Researcher: This site on a thioredoxin from unclassified Bacillota mixes hydrophobic loop side chains with exposed backbone and charged neighbours, so an antibody Fv has to cover a greasy surface while satisfying the polar groups around it.

The target sequence: MKNKVMILENESQFHQMMETQNTFIMYFTTPDCGVCKVLYPRLLELHKGFDYSLLKIDASTFTELSGQYLVFAVPTVLIIHDKKEVLRESRYIDFNKIDRLLNLLSD

The starting Fv: VH: QVQLQQSGPELVRPGVSVKISCKGSGYSLTDDPMHWVKQSHAKSLEWIGVFIALNGYTNYNQKFKGRATMTVDKSSSTAYMELARLTSEDSAIYYCARHDERSIALRAMAYWGQGTSVTVSS VL: DIVLTQSPASLAVSLGQRATISCRASESVQGLGRDFLNWFQQKPGQPPKLLISAASNRASGVPARFIGSGSGTDFSLNIHPVEEDDTAMYFCQQGSSFPVTFGGGTKLEIK

A model of the two together, with the target as the first chain:
Amino acid sequence: MKNKVMILENESQFHQMMETQNTFIMYFTTPDCGVCKVLYPRLLELHKGFDYSLLKIDASTFTELSGQYLVFAVPTVLIIHDKKEVLRESRYIDFNKIDRLLNLLSD
Amino acid sequence: QVQLQQSGPELVRPGVSVKISCKGSGYSLTDDPMHWVKQSHAKSLEWIGVFIALNGYTNYNQKFKGRATMTVDKSSSTAYMELARLTSEDSAIYYCARHDERSIALRAMAYWGQGTSVTVSS
Amino acid sequence: DIVLTQSPASLAVSLGQRATISCRASESVQGLGRDFLNWFQQKPGQPPKLLISAASNRASGVPARFIGSGSGTDFSLNIHPVEEDDTAMYFCQQGSSFPVTFGGGTKLEIK
């Protein structure tokens, strides 16, 4: 089993993800977000239990993409399923809620 | 409960600027996306833009770009929209608006201020 | 810019009857598996109030007699049965692309 973790480098990678992946996870951060750095390992560990891609996005670099999803705080976790945002957790991430949703989607 | 309180009516001469405030209560609103909308006397609604403080993201309707400036003062939890070089066509009601949790992904504004009437006398 | 055309511009409906308001988009507002089409009610002297999001999802506290439908470019808002309190302007709004745009509005009056 391979972890599909990607740090976004250009918007074409995002568009390809939307076209090819039915379900994936976005993790919005900024370089100066201490909480983001602390919580990222927890998200990575949770993600290892699933085959979904995890896309890490610097909201200070990808301002247009972040703005299109109205990302207003970091950290923010979005889950995309069937091309729709089905989960949004901002600032105080409920990892149990994320785990429950990913389990439901993997059935 | 989210409530958005806007500044009072403005009567101004052509060529000047107006700066409208929008202050939230209940929760801090300075980090949330803030939209601004114009409603002319013909009932039409025009989106002015959105501001997001996280990364300074702005999106201005082209019709207002260069004249409208959206800002936030975090210390007072107040958003502002300044419109410059006013003409009689800018006479309208101006609203601030925000999302609730369900509406944010759909860019649908769930909470609106009471509106600020701006009258530009010729 | 996506132009939203509402029809009719006004209508008068008897209590208990059906009001139907249509909204047509100049291009599809369907993106990424959803319709970015929302409906607002505006009573005299008040700001707009969100009624329907994503073509058919009623906002909190909105009665079941408000039903949104449609997809892509053609949408409708049905109000049945119409009540006295429904006298208002109704606007559709798209969020599919910036700038956000609104329909021209429909005035509903109760006979």
């Amino acid at each position: 089993m391979k972890n599909k973790v990607m740090i976004l480098e250009n918007e074409s990678q995002f568009h390809q993800m939307m076209e090819t992946q039915n379900t994936f996870i976005m993790y919005f951060t900024t370089p100066d977000c201490g909480v983001c750095k602390v919580l990222y390992p927890r998200l990575l560990e949770l993600h290892k239990g699933f085959d979904y891609s995890l896309l890490k996005i610097d909201a200070s670099t990808f301002t247009e993409l972040s703005g299109q999803y109205l990302v207003f705080a970091v950290p923010t976790v979005l889950i995309i399923h069937d091309k729709k945002e089905v989960l949004r957790e901002s600032r105080y991430i409920d990892f149990n809620k994320i785990d429950r949703l990913l389990n439901l989607l993997s059935d | 409960q989210v409530q958005l309180q806007q500044s009072g009516p403005e009567l101004v001469r052509p060529g000047v600027s107006v700066k409208i405030s929008c202050k939230g209560s209940g929760y801090s609103l300075t980090d949330d996306p803030m939209h601004w909308v114009k409603q002319s006397h013909a009932k039409s609604l025009e989106w002015i833009g959105v501001f997001i403080a996280l990364n300074g993201y702005t999106n201005y309707n082209q019709k207002f770009k260069g004249r409208a400036t959206m800002t936030v003062d975090k210390s007072s939890s107040t958003a502002y929209m300044e419109l410059a070089r006013l003409t009689s066509e800018d006479s309208a009601i101006y609203y601030c608006a925000r999302h609730d949790e369900r509406s944010i992904a759909l860019r649908a504004m769930a909470y609106w201020g009471q509106g600020t009437s701006v009258t530009v006398s010729s | 810019d996506i132009v939203l055309t509402q029809s009719p511009a006004s209508l008068a409906v008897s209590l208990g009857q059906r009001a139907t308001i249509s909204c047509r988009a100049s291009e599809s507002v369907q993106g990424l598996g959803r319709d970015f089409l929302n409906w607002f009610q505006q009573k005299p002297g008040q700001p707009p109030k969100l009624l329907i999001s994503a073509a058919s999802n009623r906002a909190s506290g909105v009665p079941a007699r408000f039903i949104g439908s449609g997809s892509g470019t053609d949408f409708s808002l049905n109000i049945h049965p119409v009540e006295e309190d429904d006298t208002a302007m109704y606007f559709c709004q798209q969020g599919s692309s910036f700038p956000v745009t609104f329909g021209g509005g429909t005035k509903l009056e109760i006979k």

Modeller: These structures and binding effects are model predictions, and experiments might show something different. Antibody residues carry HC or LC for heavy or light chain, numbered sequentially along each; unprefixed residues are the target's.

Researcher: What does HC D31E/P33T do in CDR-H1?

Modeller: It ranks lower than the start, which remains our baseline. HC Glu31 keeps the aspartate's salt bridge to Arg91 and adds a backbone hydrogen bond. But HC Pro33 rests against Leu70 and Phe72, whereas threonine only grazes Phe72. The lost packing may outweigh the polar gain.

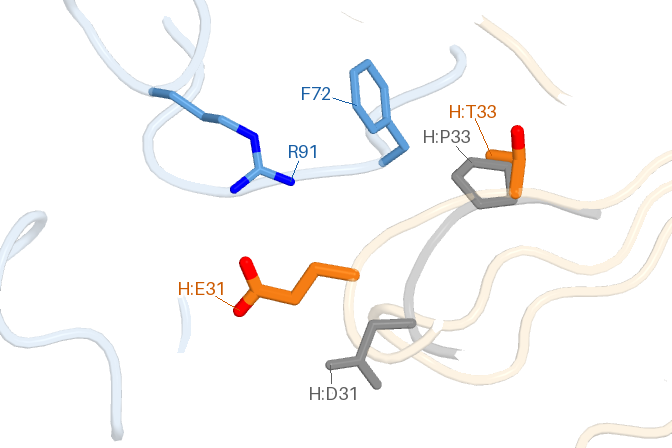
HC D31E/P33T near Phe72 and Arg91, with old side chains gray, new ones orange and target residues blue. Here and below, any dashes link polar atoms that lie close in one sampled model; a bond that most other predictions lack is treated as absent in the text.

Researcher: And HC Y57I with LC L32V?

Modeller: That design ranks far lower, with no reliable pose. In the baseline, HC Tyr57 of CDR-H2 lies against the helix at Glu64 and Gly67, while LC Leu32 of CDR-L1 has no stable contact. Losing the ring is the likelier cause, though neither mutation is isolated.

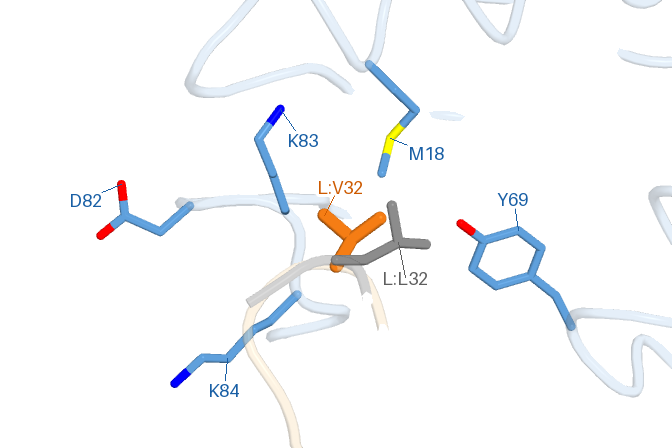
LC L32V overlaid on the baseline pose near Met18, Tyr69 and Lys84.

Researcher: How about HC N55Y with LC L32M?

Modeller: It ranks higher, and both mutations enter the baseline. HC Asn55 in CDR-H2 touches Thr63 and hydrogen-bonds to the Ala59 backbone. Tyrosine spreads across Ala59, Thr63, Ser66, Gly67 and Val71, hydrogen-bonding to the backbone of the last three. A ring with a polar tip plausibly suits such exposed main chain. LC Met32 also gains contacts, packing against Met18 and Tyr69 and pairing backbones with Lys84, so either mutation may contribute.

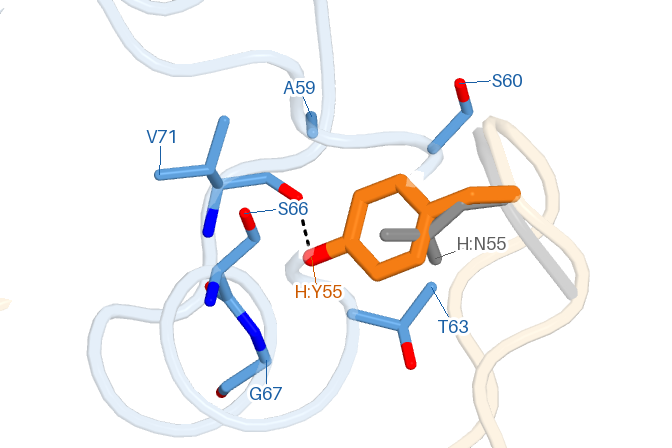
HC N55Y among Ala59, Thr63, Ser66, Gly67 and Val71.

Researcher: What happens with HC H99F/R107W in CDR-H3?

Modeller: The pair ranks far lower. HC residue 99 trades Leu70 for Phe72. HC Trp107 touches Leu70, Phe72 and Arg88, but lacks the arginine's hydrogen bond to the Gln68 backbone. The pose shifts, and HC Pro33 and HC Ile52 leave Leu70, so the added bulk may displace useful contacts.

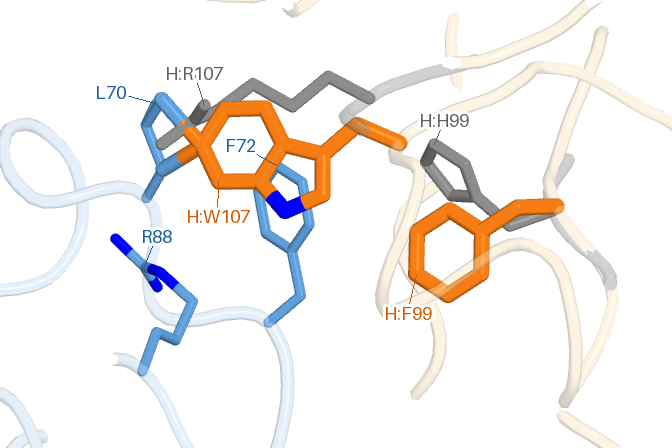
HC H99F/R107W beside Leu70, Phe72 and Arg88, with the old binder overlaid on the new pose.

Researcher: Where does HC L54V with LC G33R land?

Modeller: About level, so the baseline stays. HC Leu54 in CDR-H2 sits against Phe72, Ala73 and Val74, a patch the shorter valine only skims. LC Arg33 loses the glycine's faint contacts around Lys83. The pose moves and HC His35 and HC His99 meet Phe72, perhaps compensating.

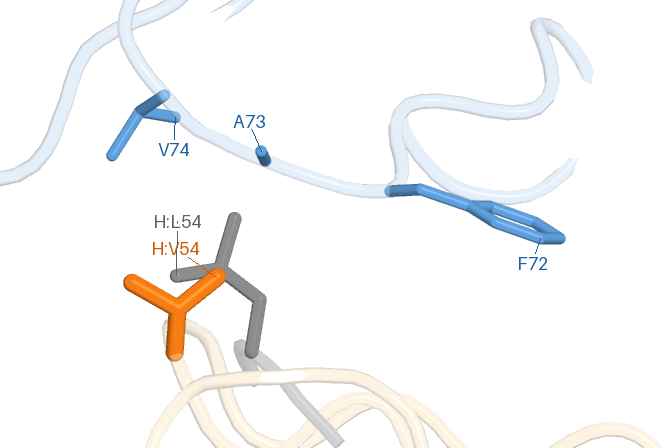
HC L54V beside Phe72, Ala73 and Val74.

Researcher: What about HC Y55D/Y57N?

Modeller: This ranks far lower and cannot be placed with confidence. In the baseline, the two tyrosines cover the helix around Gly67, with HC Tyr57 hydrogen-bonding to Glu64. Small polar side chains can form hydrogen bonds too, but probably lack the reach and packing area.

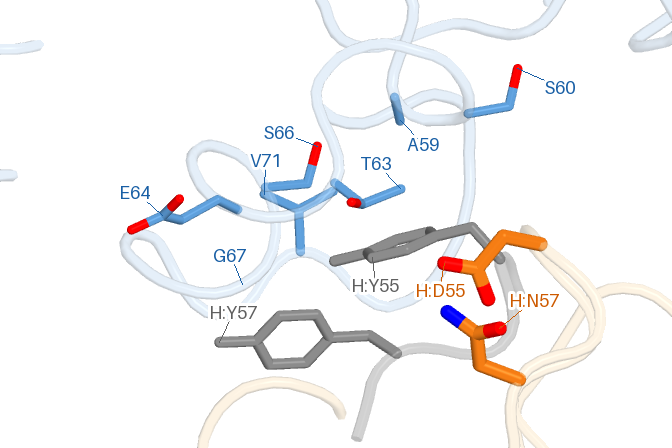
HC Y55D/Y57N near Thr63, Glu64, Ser66 and Gly67.

Researcher: And HC Y55S/A105Y?

Modeller: It also ranks far lower. HC Ser55 retains only Thr63, giving up the tyrosine's bonds to the target backbone. In CDR-H3, HC Tyr105 merely brushes Glu85, where alanine fits against it. Some packing on Leu70 and Arg88 disappears too, and both mutations could be costly.

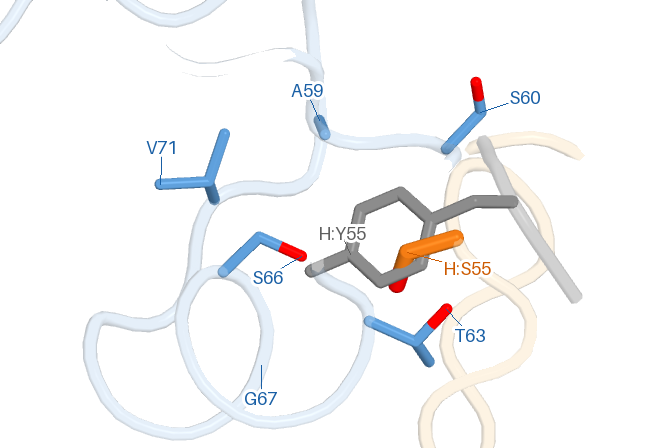
HC Y55S with Ala59, Thr63, Ser66, Gly67 and Val71.

Researcher: How does HC Y57V with LC G33D fare?

Modeller: It ranks far lower, and its pose is uncertain. Valine probably cannot replace the tyrosine's packing along Thr63, Glu64 and Gly67, and has no hydroxyl for Glu64. LC Gly33 lies near Asp82, Lys83 and Lys84, but the effect of a charge there is unresolved.

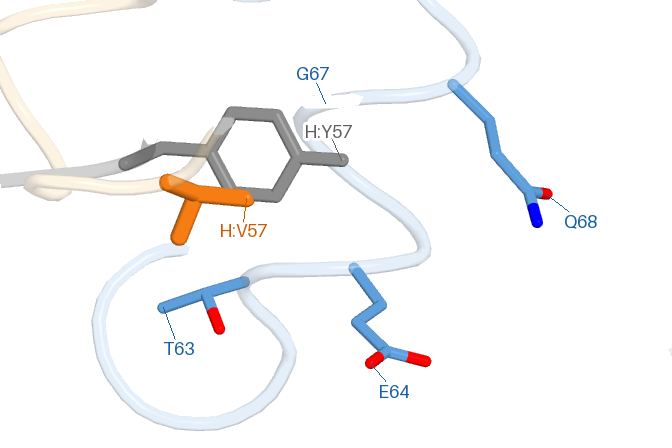
HC Y57V near Thr63, Glu64, Gly67 and Gln68.

Researcher: What comes of HC D31F/I104Y?

Modeller: A far lower rank. HC Phe31 gives up the Arg91 salt bridge for a glancing touch on Phe72. In CDR-H3, HC Ile104 contacts Leu70, Phe72 and Arg88, while tyrosine keeps only Arg88. Larger rings here bring less contact, which may explain the drop.

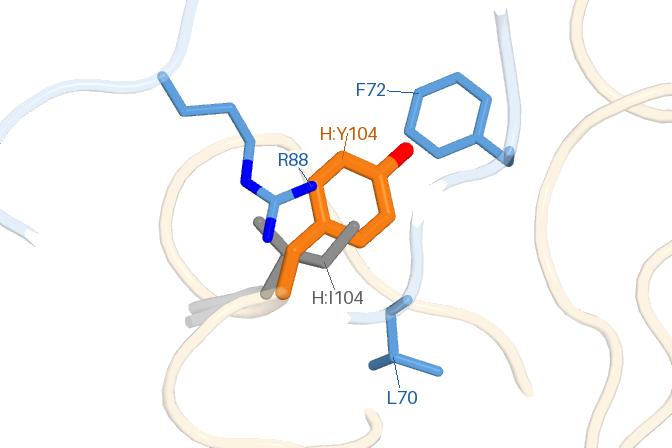
HC I104Y beside Leu70, Phe72 and Arg88.

Researcher: And HC E101T with LC F36Y?

Modeller: This design ranks higher and becomes the baseline. HC Glu101 in CDR-H3 sits near Glu89, a likely repulsion. Neutral threonine packs against Phe72 and Ala73 and hydrogen-bonds to Arg91 through both backbone and side chain. LC Tyr36 in CDR-L1 lightly touches Glu85 and Arg88, where phenylalanine has no lasting contact. The pose shifts, bringing HC Tyr57 into a hydrogen bond with Gln68 and taking HC Pro33 and HC Ile52 off Leu70. The threonine's contacts are more substantial, but the two effects cannot be separated.

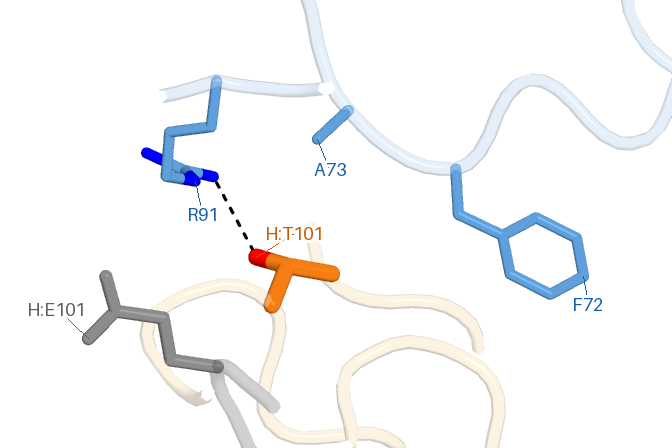
HC E101T with Phe72, Ala73 and Arg91, the old binder overlaid on the new pose.

Researcher: What about HC Y57S with the reversion LC Y36F?

Modeller: It ranks far lower, without a dependable pose. Serine keeps a hydroxyl but is probably too short to cover Glu64 and Gly67 or reach Gln68. The reversion affects a residue with only light contacts, and earlier designs dock with LC Phe36, so suspicion falls on the serine.

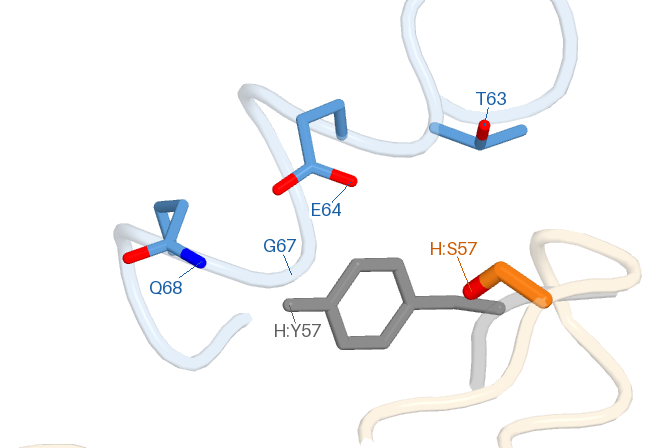
HC Y57S overlaid on the baseline pose near Glu64, Gly67 and Gln68.

Researcher: How does HC D100N with LC F98Y compare?

Modeller: It ranks lower. HC residue 100 in CDR-H3 has no consistent contact either way. LC Tyr98 in CDR-L3 keeps the phenylalanine's Leu70 contact and adds a bond to the Gly67 backbone. However, HC Thr101 loses its packing and a hydrogen bond to Arg91, which may cancel more than is gained.

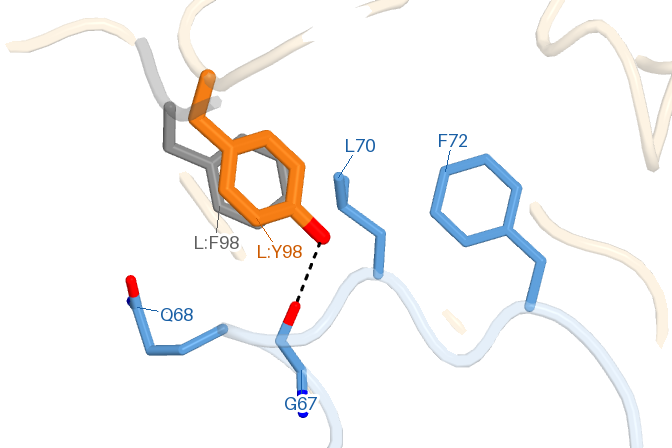
LC F98Y beside Gly67, Gln68, Leu70 and Phe72.

Researcher: And HC Y55N/T58I?

Modeller: That ranks far lower. HC Asn55 returns to its original Ala59 bond and Thr63 contact, surrendering the tyrosine's wider network. Neither threonine nor isoleucine at HC position 58 steadily engages the target, which points toward the missing tyrosine.

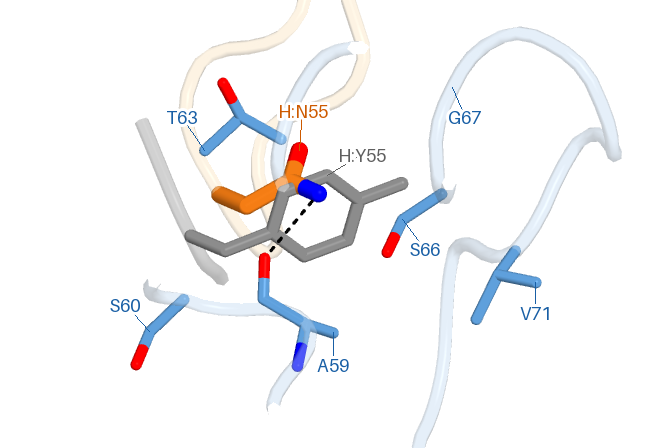
HC Y55N among Ala59, Thr63, Ser66, Gly67 and Val71.

Researcher: What does HC D32H/L54F do?

Modeller: The design ranks far lower. HC His32 in CDR-H1 exchanges a faint Arg91 contact for Phe72, and HC Phe54 adds Phe72 to the leucine's Thr30, Ala73 and Val74. Yet the pose shifts, and HC Tyr55 loses packing on Ala59, Ser60 and Gly67. Crowding Phe72 may pull that tyrosine out of place.

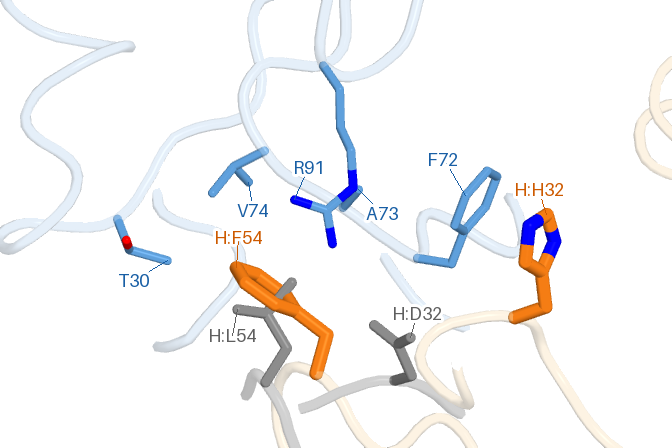
HC D32H/L54F with Thr30, Phe72, Ala73, Val74 and Arg91.

Researcher: How about HC I52L/Y57L in CDR-H2?

Modeller: It ranks far lower and docks differently. HC residue 52 leaves Phe72 for Gln16, while HC residue 57 leaves the Glu64 helix for Lys4, Met6 and Gln21. The leucines apparently fail to hold the original site.

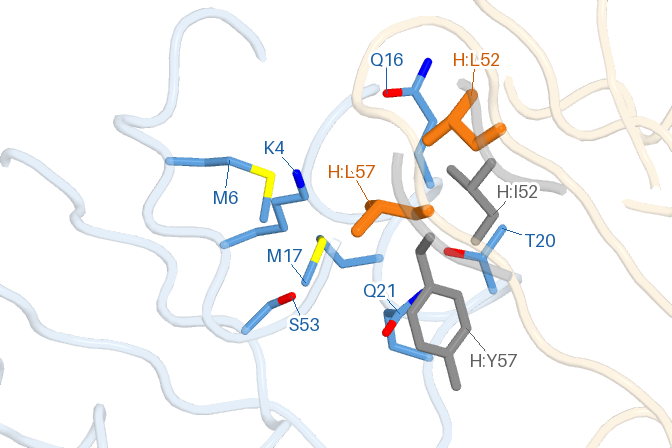
HC I52L/Y57L near Lys4, Met6, Gln16 and Gln21, with the old binder overlaid on the new pose.

Researcher: And HC Y57K/L106I?

Modeller: Its rank is far lower, and no trustworthy pose emerges. Lysine could in principle pair with Glu64, but lacks the flat face tyrosine lays over Gly67. HC Leu106 in CDR-H3 only grazes Phe72 and Ser90, making its replacement the less likely cause.

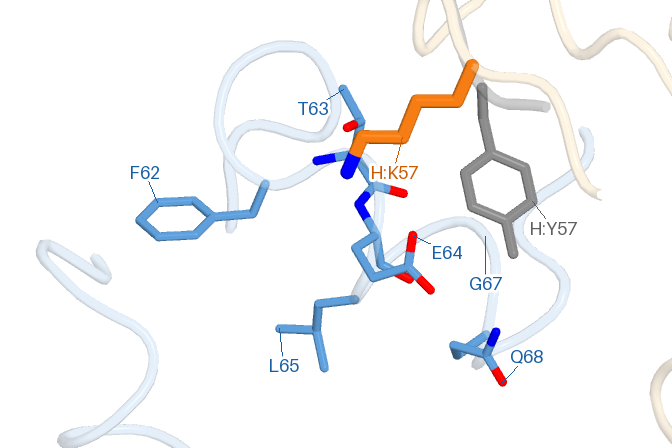
HC Y57K overlaid on the baseline pose near Glu64, Gly67 and Gln68.

Researcher: Where does HC Y55K/R102T land?

Modeller: Far lower, again with an unresolved pose. A flexible, charged lysine seems a poor substitute for the ring lying between Ala59 and Val71. HC Arg102 in CDR-H3 has only marginal contact with Arg91 and Tyr92, though its loss could contribute.

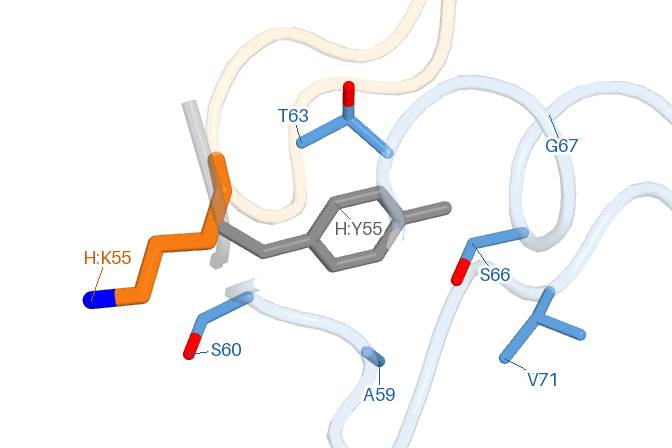
HC Y55K near Ala59, Thr63, Ser66, Gly67 and Val71.

Researcher: What about HC P33E/L54M?

Modeller: It ranks far lower, with no settled placement. Glutamate puts a charge where proline meets Phe72 and may loosen the loop. Methionine might also fit Thr30, Ala73 and Val74 less well than leucine, but there are no reliable new contacts to check.

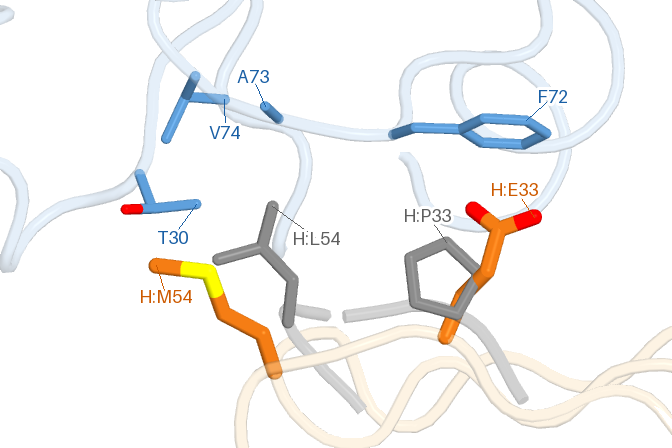
HC P33E/L54M overlaid on the baseline pose near Thr30, Phe72, Ala73 and Val74.

Researcher: Which design is best overall?

Modeller: The one carrying HC N55Y/E101T and LC L32M/F36Y. It ranks far higher than the start, with a confidently predicted interface.

Its sequence: VH: QVQLQQSGPELVRPGVSVKISCKGSGYSLTDDPMHWVKQSHAKSLEWIGVFIALYGYTNYNQKFKGRATMTVDKSSSTAYMELARLTSEDSAIYYCARHDTRSIALRAMAYWGQGTSVTVSS VL: DIVLTQSPASLAVSLGQRATISCRASESVQGMGRDYLNWFQQKPGQPPKLLISAASNRASGVPARFIGSGSGTDFSLNIHPVEEDDTAMYFCQQGSSFPVTFGGGTKLEIK

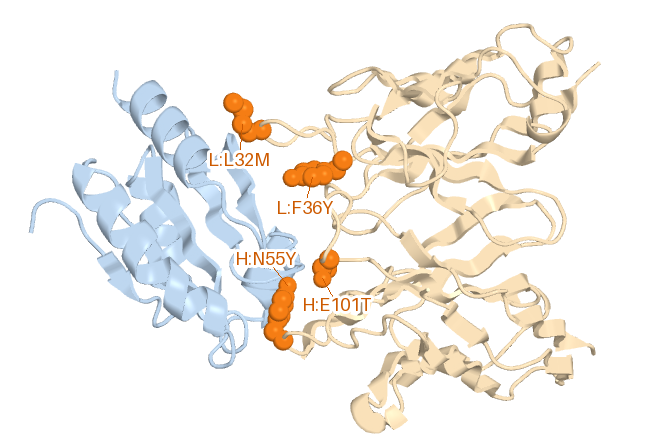
The final complex, with the target pale blue, the binder pale orange and side chains that differ from the start as orange spheres.

Researcher: So what does this target want from a binder?

Modeller: The predictions favor tyrosines at HC positions 55 and 57, their rings along the helix around Gly67, with hydrogen bonds to target backbone and Gln68. Around Phe72 they favor modestly sized side chains: HC Pro33, HC Ile52, HC His99 and neutral HC Thr101, which also bonds to Arg91. Hydrophobic residues complete the surface, with HC Leu54 on Ala73 and Val74, LC Phe98 joining HC Arg107 on Leu70, and LC Met32 now along Glu85 to Leu87.

Because the mutations come in pairs, individual preferences remain inferences. With that limit, the predictions favor avoiding small, aliphatic or charged replacements for either tyrosine, extra aromatic bulk around Phe72, and acidic side chains facing Phe72 or Glu89.